A Minibinder for a Flavobacteriales DUF1735 Protein

A lone arginine stood among the acidic and aromatic side chains of the binding site on the target, a DUF1735 domain-containing protein from Flavobacteriales. A 68-residue minibinder was varied against this surface, each design being made from the current lead and compared with it. All structures and binding effects described here were inferred by computation, not measured.

Target sequence: MDMTKRLLFALCLVSLWTACNEPDPISRCVIDRVEVLDINPDYFEDTVDEGLPDLFVELRNAETQEVVFASDVAQEAQVPVNLDFVAVNIEIEDFQTAYEFTVFDDDIATTQDFIALQLPFKVDDHVDVERPYVDITDGLTTIRVHLIWY

Starting binder sequence: GLKLFKFQVTMLKDGKVINLGSVEAEVEEEEAVDVAIAIAKELKSKGYKNLSVSILFENKLTKKVRER

Predicted starting complex, target first:
């Protein structure tokens, strides 16, 4: 006496049905926000305007140096501070593209002071464990890049 | 001495970075910022707003100028 063919067939259909509902693979990464945790103290000057810096960041393609995204300016920022990319979503689908962050002090004068250059970021380095954030540092300036995986 | 700089021009509109193009020029290193300011002011006079000029040497960012 074996199990009826109908019961075995039903169990096979349920198994096939459940196997077809596997979750989709990770296909894109969103930069939710960038938090500046610490800044190079040498960028504070002892002039009459020795107030807090006005911080912003840019994301550049590391090979072409083209600016891809820029944050809003955090006026008179005390670290740690969040920098938002209001009105745009930073969505990365090519995980092999090398990027760089640059941290600026938004000076009232025409020229912008660099607080940190060439803070490297590549999504492929972080996808295997789906890191919720990544800290990137040059030893004096540290940013925390908050990530959402889809 | 003269150095070959690349002046990359962007504007910020509605939260988006728009690349307007770039130019190369051989100038003295101390003149590069003045060239970038001149480019930004010329474009501002034509109605472009929220301009930035990135000054590149040997494909590395050396200075950035914002025209407000």
């Amino acid at each position: 006496m074996d199990m009826t063919k109908r019961l075995l067939f039903a169990l096979c259909l349920v198994s096939l049905w459940t196997a077809c509902n596997e979750p989709d693979p990770i296909s894109r990464c969103v930069i939710d926000r960038v938090e500046v945790l610490d800044i190079n103290p040498d960028y504070f000057e002892d002039t009459v305007d020795e107030g807090l810096p006005d911080l912003f960041v840019e994301l550049r393609n590391a090979e072409t140096q083209e600016v891809v995204f820029a944050s809003d300016v955090a006026q008179e920022a005390q670290v740690p501070v969040n920098l938002d990319f209001v009105a745009v979503n930073i969505e990365i689908e090519d995980f092999q593209t090398a990027y760089e962050f640059t941290v600026f002090d938004d000076d009232i004068a025409t020229t912008q002071d660099f607080i940190a250059l060439q803070l490297p970021f590549k999504v492929d380095d972080h996808v295997d464990v789906e890191r919720p954030y990544v800290d990137i540092t040059d030893g004096l300036t540290t940013i925390r890049v908050h990530l959402i995986w889809y | 001495g003269l150095k070959l700089f690349k002046f990359q021009v962007t504007m910020l509109k509605d939260g988006k970075v728009i690349n307007l193009g770039s130019v190369e020029a051989e100038v003295e290193e101390e003149e590069a910022v003045d060239v970038a300011i001149a480019i930004a002011k010329e474009l501002k006079s034509k109605g472009y707003k929220n301009l930035s000029v990135s000054i590149l040497f040997e494909n590395k960012l050396t200075k950035k100028v914002r025209e407000r």

The first design changed binder Leu56 to Met and Lys63 to Phe. Leu56, on strand 3, had rested against target Gln65, while Lys63, on strand 4, grazed target Thr111 and Phe114. Predicted affinity was lower. The variant could not be placed reliably, which left the cause unresolved.

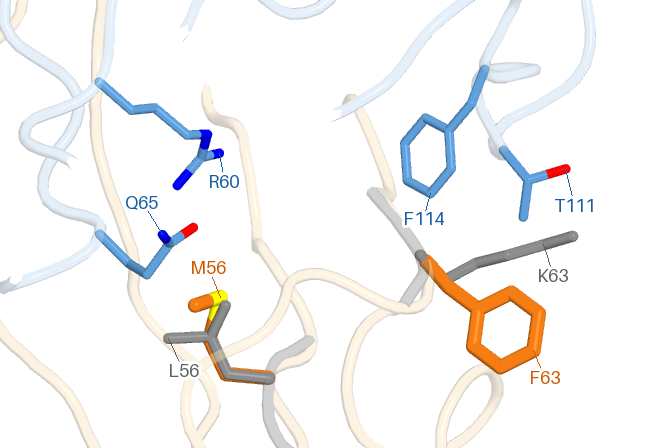
Binder Lys63 to Phe and Leu56 to Met are overlaid on the earlier pose near target Arg60, Gln65, Thr111 and Phe114, with old side chains gray, new ones orange and target residues blue. Throughout, dashed lines are the polar contacts of just the one model drawn; the text goes by what most predictions agree on, which may be fewer bonds.

Next came binder Gln8 to Lys, Asp14 to Glu and Arg66 to Leu. Gln8, on strand 1, had hydrogen-bonded to target Arg60 and the Gln65 backbone, loop residue Asp14 brushed target Ala87, and Arg66, on strand 4, formed a salt bridge with target Asp106. The design underperformed in silico. Its pose was uncertain, but leucine cannot keep that bridge, and lysine may have repelled the target arginine.

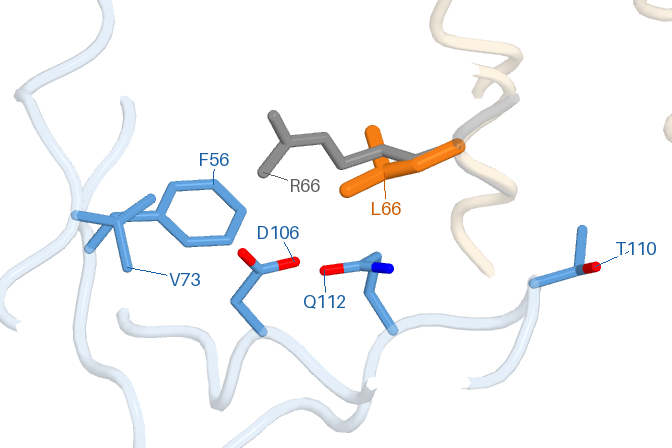
Binder Arg66 to Leu is overlaid on the earlier pose near target Asp106, Thr110 and Gln112.

Binder Lys60 to Arg, Leu61 to Asn and Arg68 to Gly followed. On strand 4, Lys60 had skimmed target Gln118 and Leu61 lay against target Arg60 and Phe114, while terminal Arg68 paired with target Asp106. The calculation disfavored the set. No dependable pose emerged, though losing a hydrophobic contact and a charge pair may have contributed.

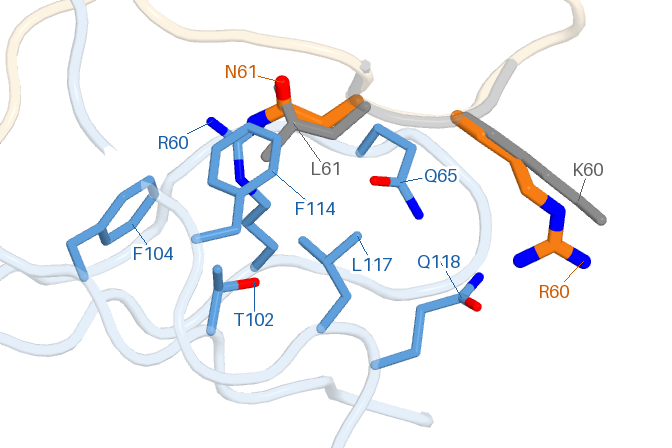
Binder Leu61 to Asn and Lys60 to Arg are overlaid on the earlier pose near target Arg60, Phe114 and Gln118.

The binder's Lys60 to Arg was then combined with Ser54 to Asp, replacing a strand 3 hydrogen-bond partner of target Arg60. Predicted affinity was higher, and both mutations entered the current lead. Asp54 formed a salt bridge with that target arginine, plausibly outweighing repulsion from target Glu58. The new binder arginine still only skimmed target Gln118, although neither mutation was tested alone.

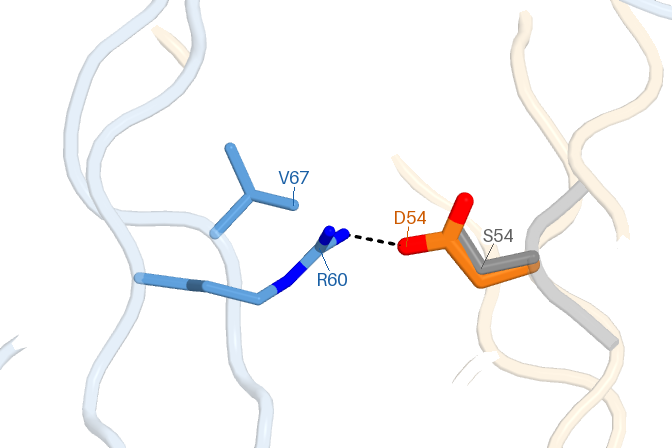
Binder Ser54 to Asp is shown with target Arg60 and Val67.

The fifth design carried binder Asn59 to Asp and Lys64 to Met. Loop residue Asn59 had hydrogen-bonded to the target Glu63 backbone, while Lys64, on strand 4, bridged to target Glu58 and lay against Phe104 and Gln112. By the model, it was far less likely to bind. No pose was trustworthy, but removing a positive charge and adding a negative one probably suited this acidic surface poorly.

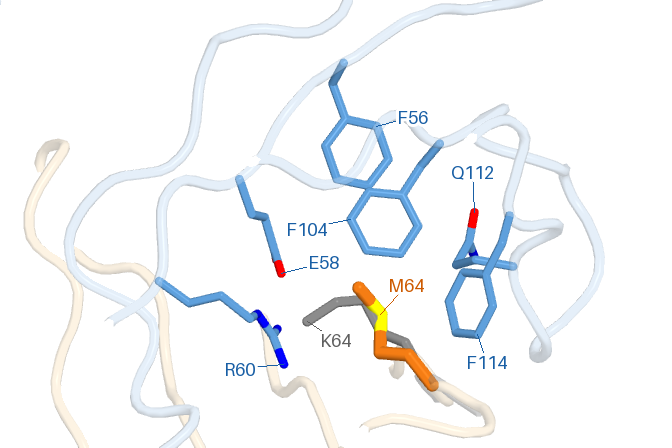
Binder Lys64 to Met is shown with target Glu58, Phe104 and Gln112.

Binder Arg66 to Asn and Arg68 to His replaced both salt-bridge partners of target Asp106. The pair was predicted to destabilize the complex. Asn66 kept a backbone hydrogen bond to target Thr110, but His68 made no lasting contact, and the missing bridges were the likely cost.

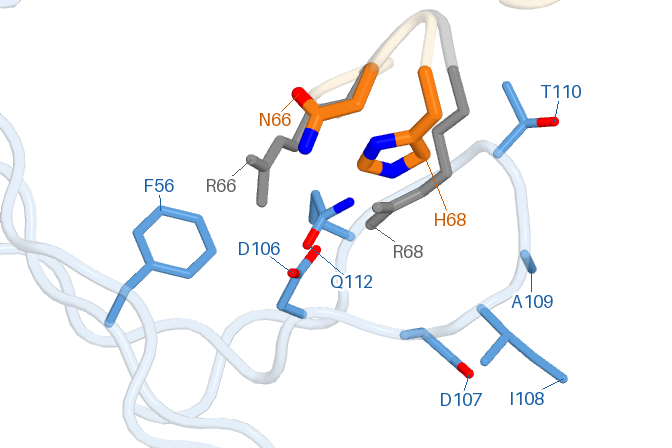
Binder Arg66 to Asn and Arg68 to His appear beside target Asp106, Asp107 and Thr110.

Another design changed binder Arg66 to Glu, opposite target Asp106, and Asn19 to Ser, where strand 2 lightly touched target Glu66 and Val67. It was disfavored by the calculation. Ser19 had no steady partner, and although Glu66 hydrogen-bonded to target Gln112, it probably repelled the nearby aspartate.

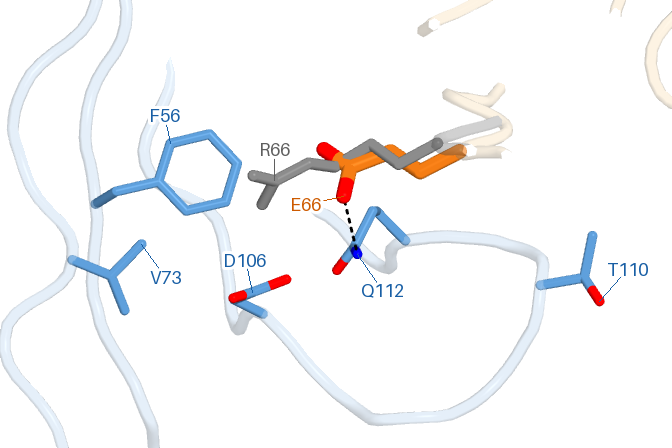
Binder Arg66 to Glu is shown with target Asp106, Thr110 and Gln112.

Binder Asp14 to Phe, Arg60 to Asn and Val65 to Thr came together. The first two positions had only grazed target Ala87 and Gln118, whereas Val65, on strand 4, leaned on target Thr110. Predicted affinity was much lower. Without a reliable pose, contacts could not explain the drop.

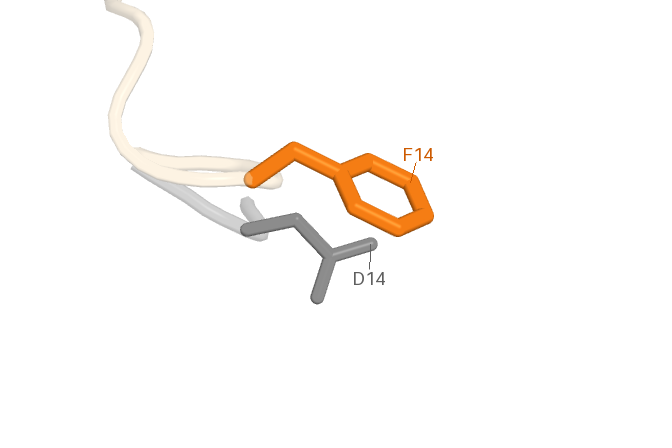
Binder Asp14 to Phe is overlaid on the earlier pose, with no target residue close enough to draw.

On binder strand 1, Gln8 to Asn was paired with Thr10 to His. Gln8 had contacted target Glu66 and the Gln65 backbone, while Thr10 lacked a steady partner. This design outperformed the current lead in silico and replaced it. Asn8 touched the target only lightly, but His10 settled against target Val67, suggesting that the larger ring reached surface that threonine could not.

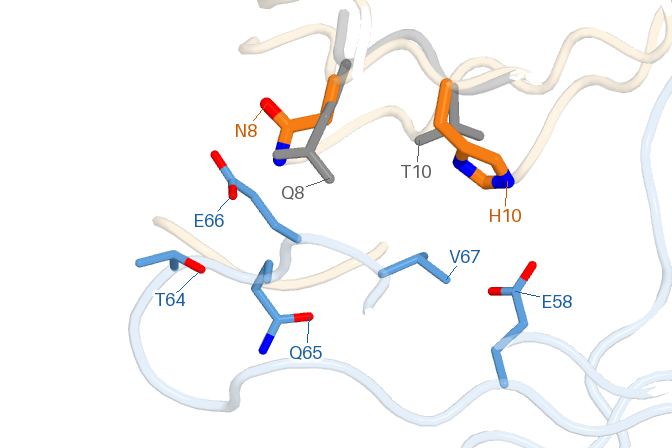
Binder Gln8 to Asn and Thr10 to His appear beside target Gln65, Glu66 and Val67.

The tenth design changed binder Gly15 to Val, in a loop brushing target Val88, and Ile37 to Gln, where the helix rested on target Thr110. The model judged it less likely to bind. Val15 met target Ala87 and Val88, and Gln37 hydrogen-bonded to the threonine. These gains did not explain the result, though glycine's flexibility or isoleucine's nonpolar packing may have mattered more.

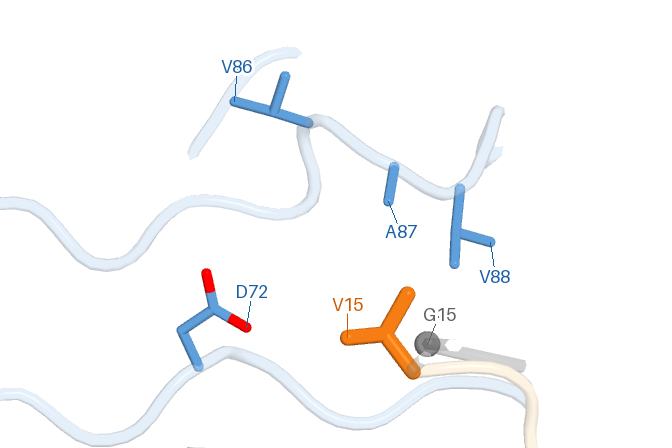
Binder Gly15 to Val is shown with target Val86, Ala87 and Val88.

Binder Leu12 to Phe and Lys64 to Gln altered a faint strand 1 contact with target Ala70 and the salt bridge to target Glu58. The calculation disfavored the combination. Phe12 pressed against the alanine, but Gln64 offered the glutamate only a neutral hydrogen bond, probably a poorer match.

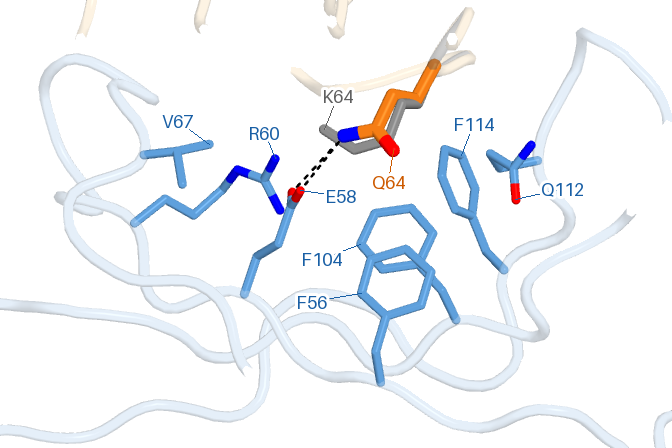
Binder Lys64 to Gln is shown with target Glu58, Phe104 and Gln112.

Binder Ile37 to Trp, Leu56 to Gln and Arg66 to Leu replaced partners of target Thr110, Gln65 and Asp106, respectively. Together they were predicted to destabilize the complex greatly. The binder's placement was uncertain, leaving added bulk, lost packing and lost charge all possible causes.

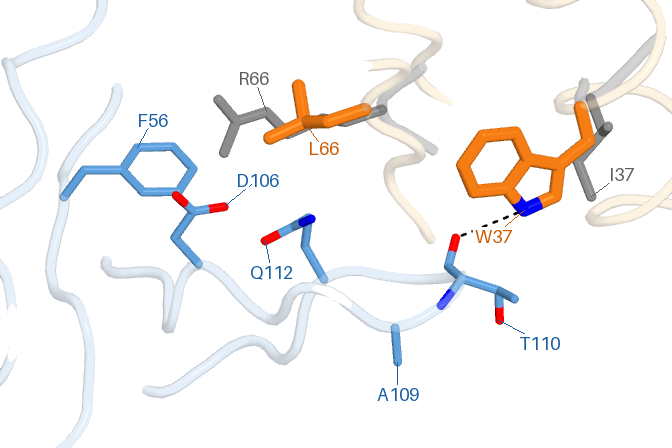
Binder Arg66 to Leu and Ile37 to Trp appear beside target Asp106, Ala109 and Thr110.

Binder Lys46 to Glu, Ile55 to Val and Arg66 to Lys came next. The first two positions, on the helix and strand 3, had no steady target contact, while Arg66 paired with target Asp106 and lay against Phe56 and Gln112. The calculation favored this design, which became the current lead. Lys66 kept the salt bridge but left target Phe56, so the contacts offered no clear explanation, and effects within the binder remained possible.

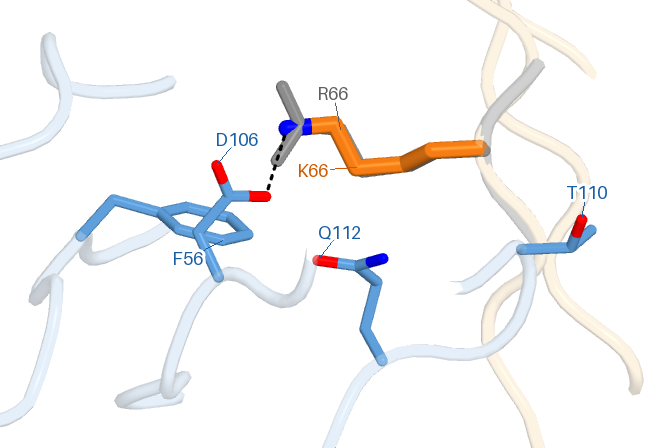
Binder Arg66 to Lys is shown with target Phe56, Asp106 and Gln112.

Binder Lys64 to His and Lys66 to Arg then exchanged the partners of target Glu58 and Asp106. The design underperformed severely in silico. Arg66 kept its bridge and regained target Phe56, but His64, shorter than lysine and mostly neutral, lost the glutamate, which seemed the likelier cost.

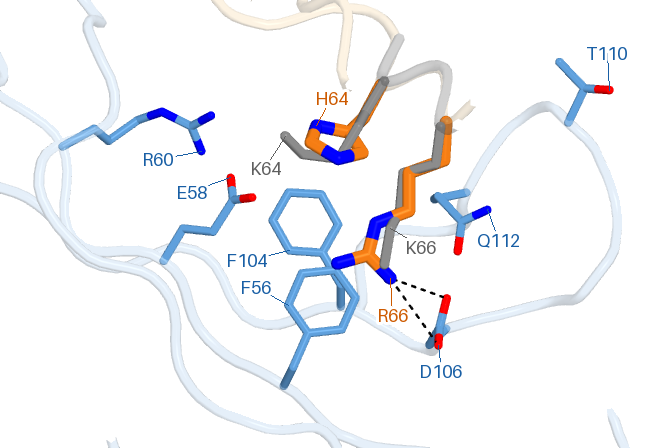
Binder Lys64 to His and Lys66 to Arg appear beside target Glu58, Phe104 and Asp106.

Binder Val65 to Glu and Lys66 to Glu changed neighbors that had contacted target Thr110 and Asp106. Binding was far less likely, by the model. No credible pose was found, but repulsion between two new carboxylates and the target's acidic loop was a reasonable inference.

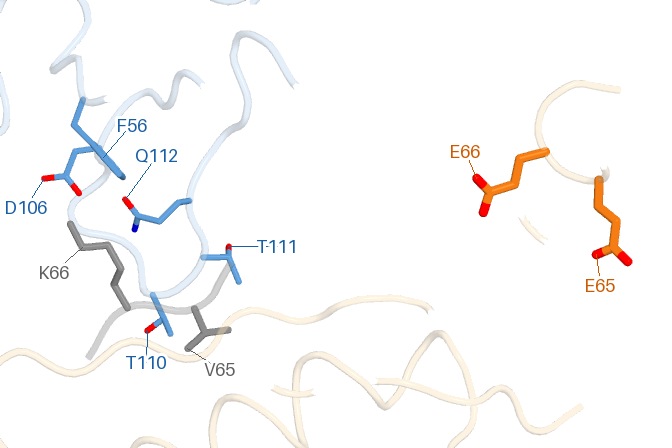
Binder Lys66 to Glu and Val65 to Glu are overlaid on the earlier pose near target Asp106 and Thr110.

Binder Asn19 to Arg, Asn59 to Leu and Lys64 to Gln affected, respectively, a glancing contact with target Glu66, a hydrogen bond to the target Glu63 backbone and the bridge to target Glu58. Predicted affinity was sharply lower. Arg19 gained a salt bridge to target Glu66, apparently too little to offset Leu59 losing its hydrogen bond and Gln64 trading a charge pair for a neutral bond.

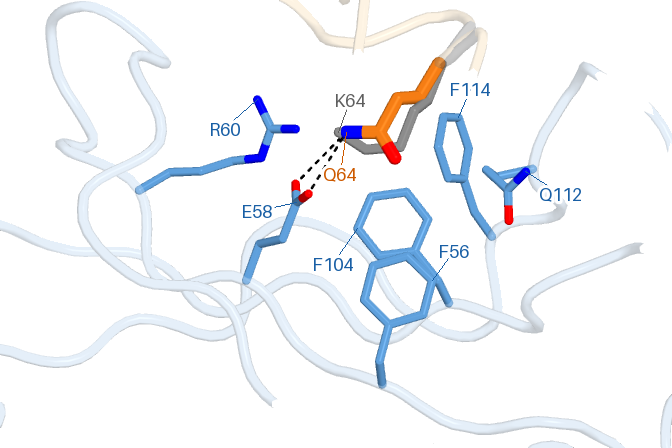
Binder Lys64 to Gln appears among target Glu58, Arg60, Phe104 and Gln112.

Binder His10 to Thr and Lys66 to Arg restored starting residues at positions contacting target Val67 and Asp106. The calculation strongly disfavored the pair. Arg66 kept the bridge, but Thr10 lost the valine, and binder Asn8 lost a hydrogen bond to the target Thr64 backbone. This implicated strand 1, although the arginine may have contributed.

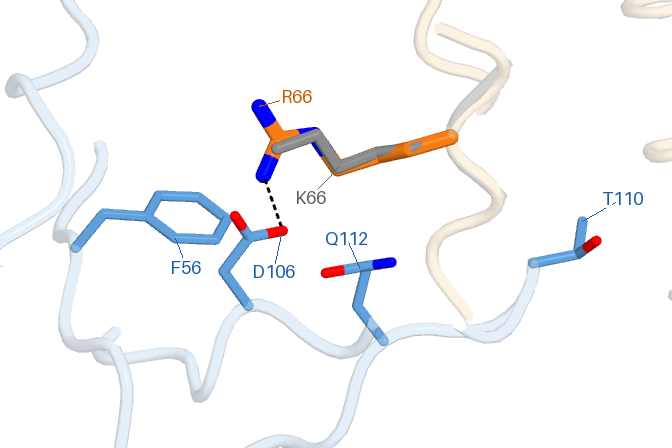
Binder Lys66 to Arg is shown with target Phe56, Asp106 and Thr110.

The best design overall was the thirteenth, with a confidently modelled interface and far higher predicted affinity than the start. It carried Gln8 to Asn, Thr10 to His, Lys46 to Glu, Ser54 to Asp, Ile55 to Val, Lys60 to Arg and Arg66 to Lys.

Final binder sequence: GLKLFKFNVHMLKDGKVINLGSVEAEVEEEEAVDVAIAIAKELKSEGYKNLSVDVLFENRLTKKVKER

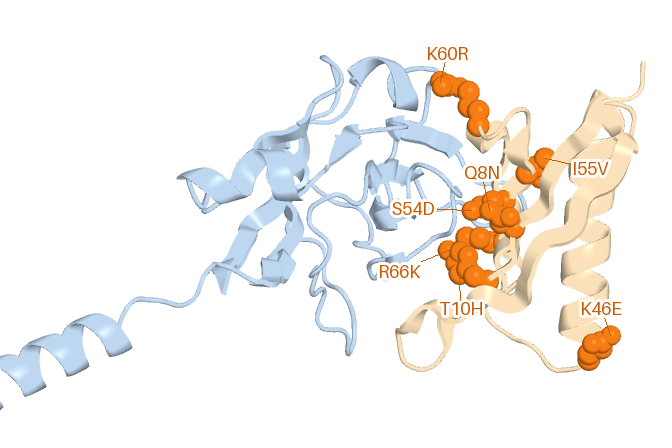
The final complex is shown with the target pale blue, the binder pale orange and side chains differing from the start as orange spheres.

Although mutations were always tested in groups, the predictions favored a recognizable pattern. Binder strand 4 made backbone hydrogen bonds to target Thr110 and Gln112, with Lys64 facing target Glu58 and positive side chains at binder positions 66 and 68 facing target Asp106. An acid at binder position 54 complemented target Arg60, binder His10 and Val17 covered target Val67, and binder Asn8 and Asn59 bonded to the target backbone. Aliphatic residues at binder positions 37, 56, 61 and 65 supplied packing, with Leu61 against target Phe104 and Phe114. The predictions argued against neutral residues at binder position 64, neutral or acidic ones near target Asp106, and trading these central contacts for new ones at the rim.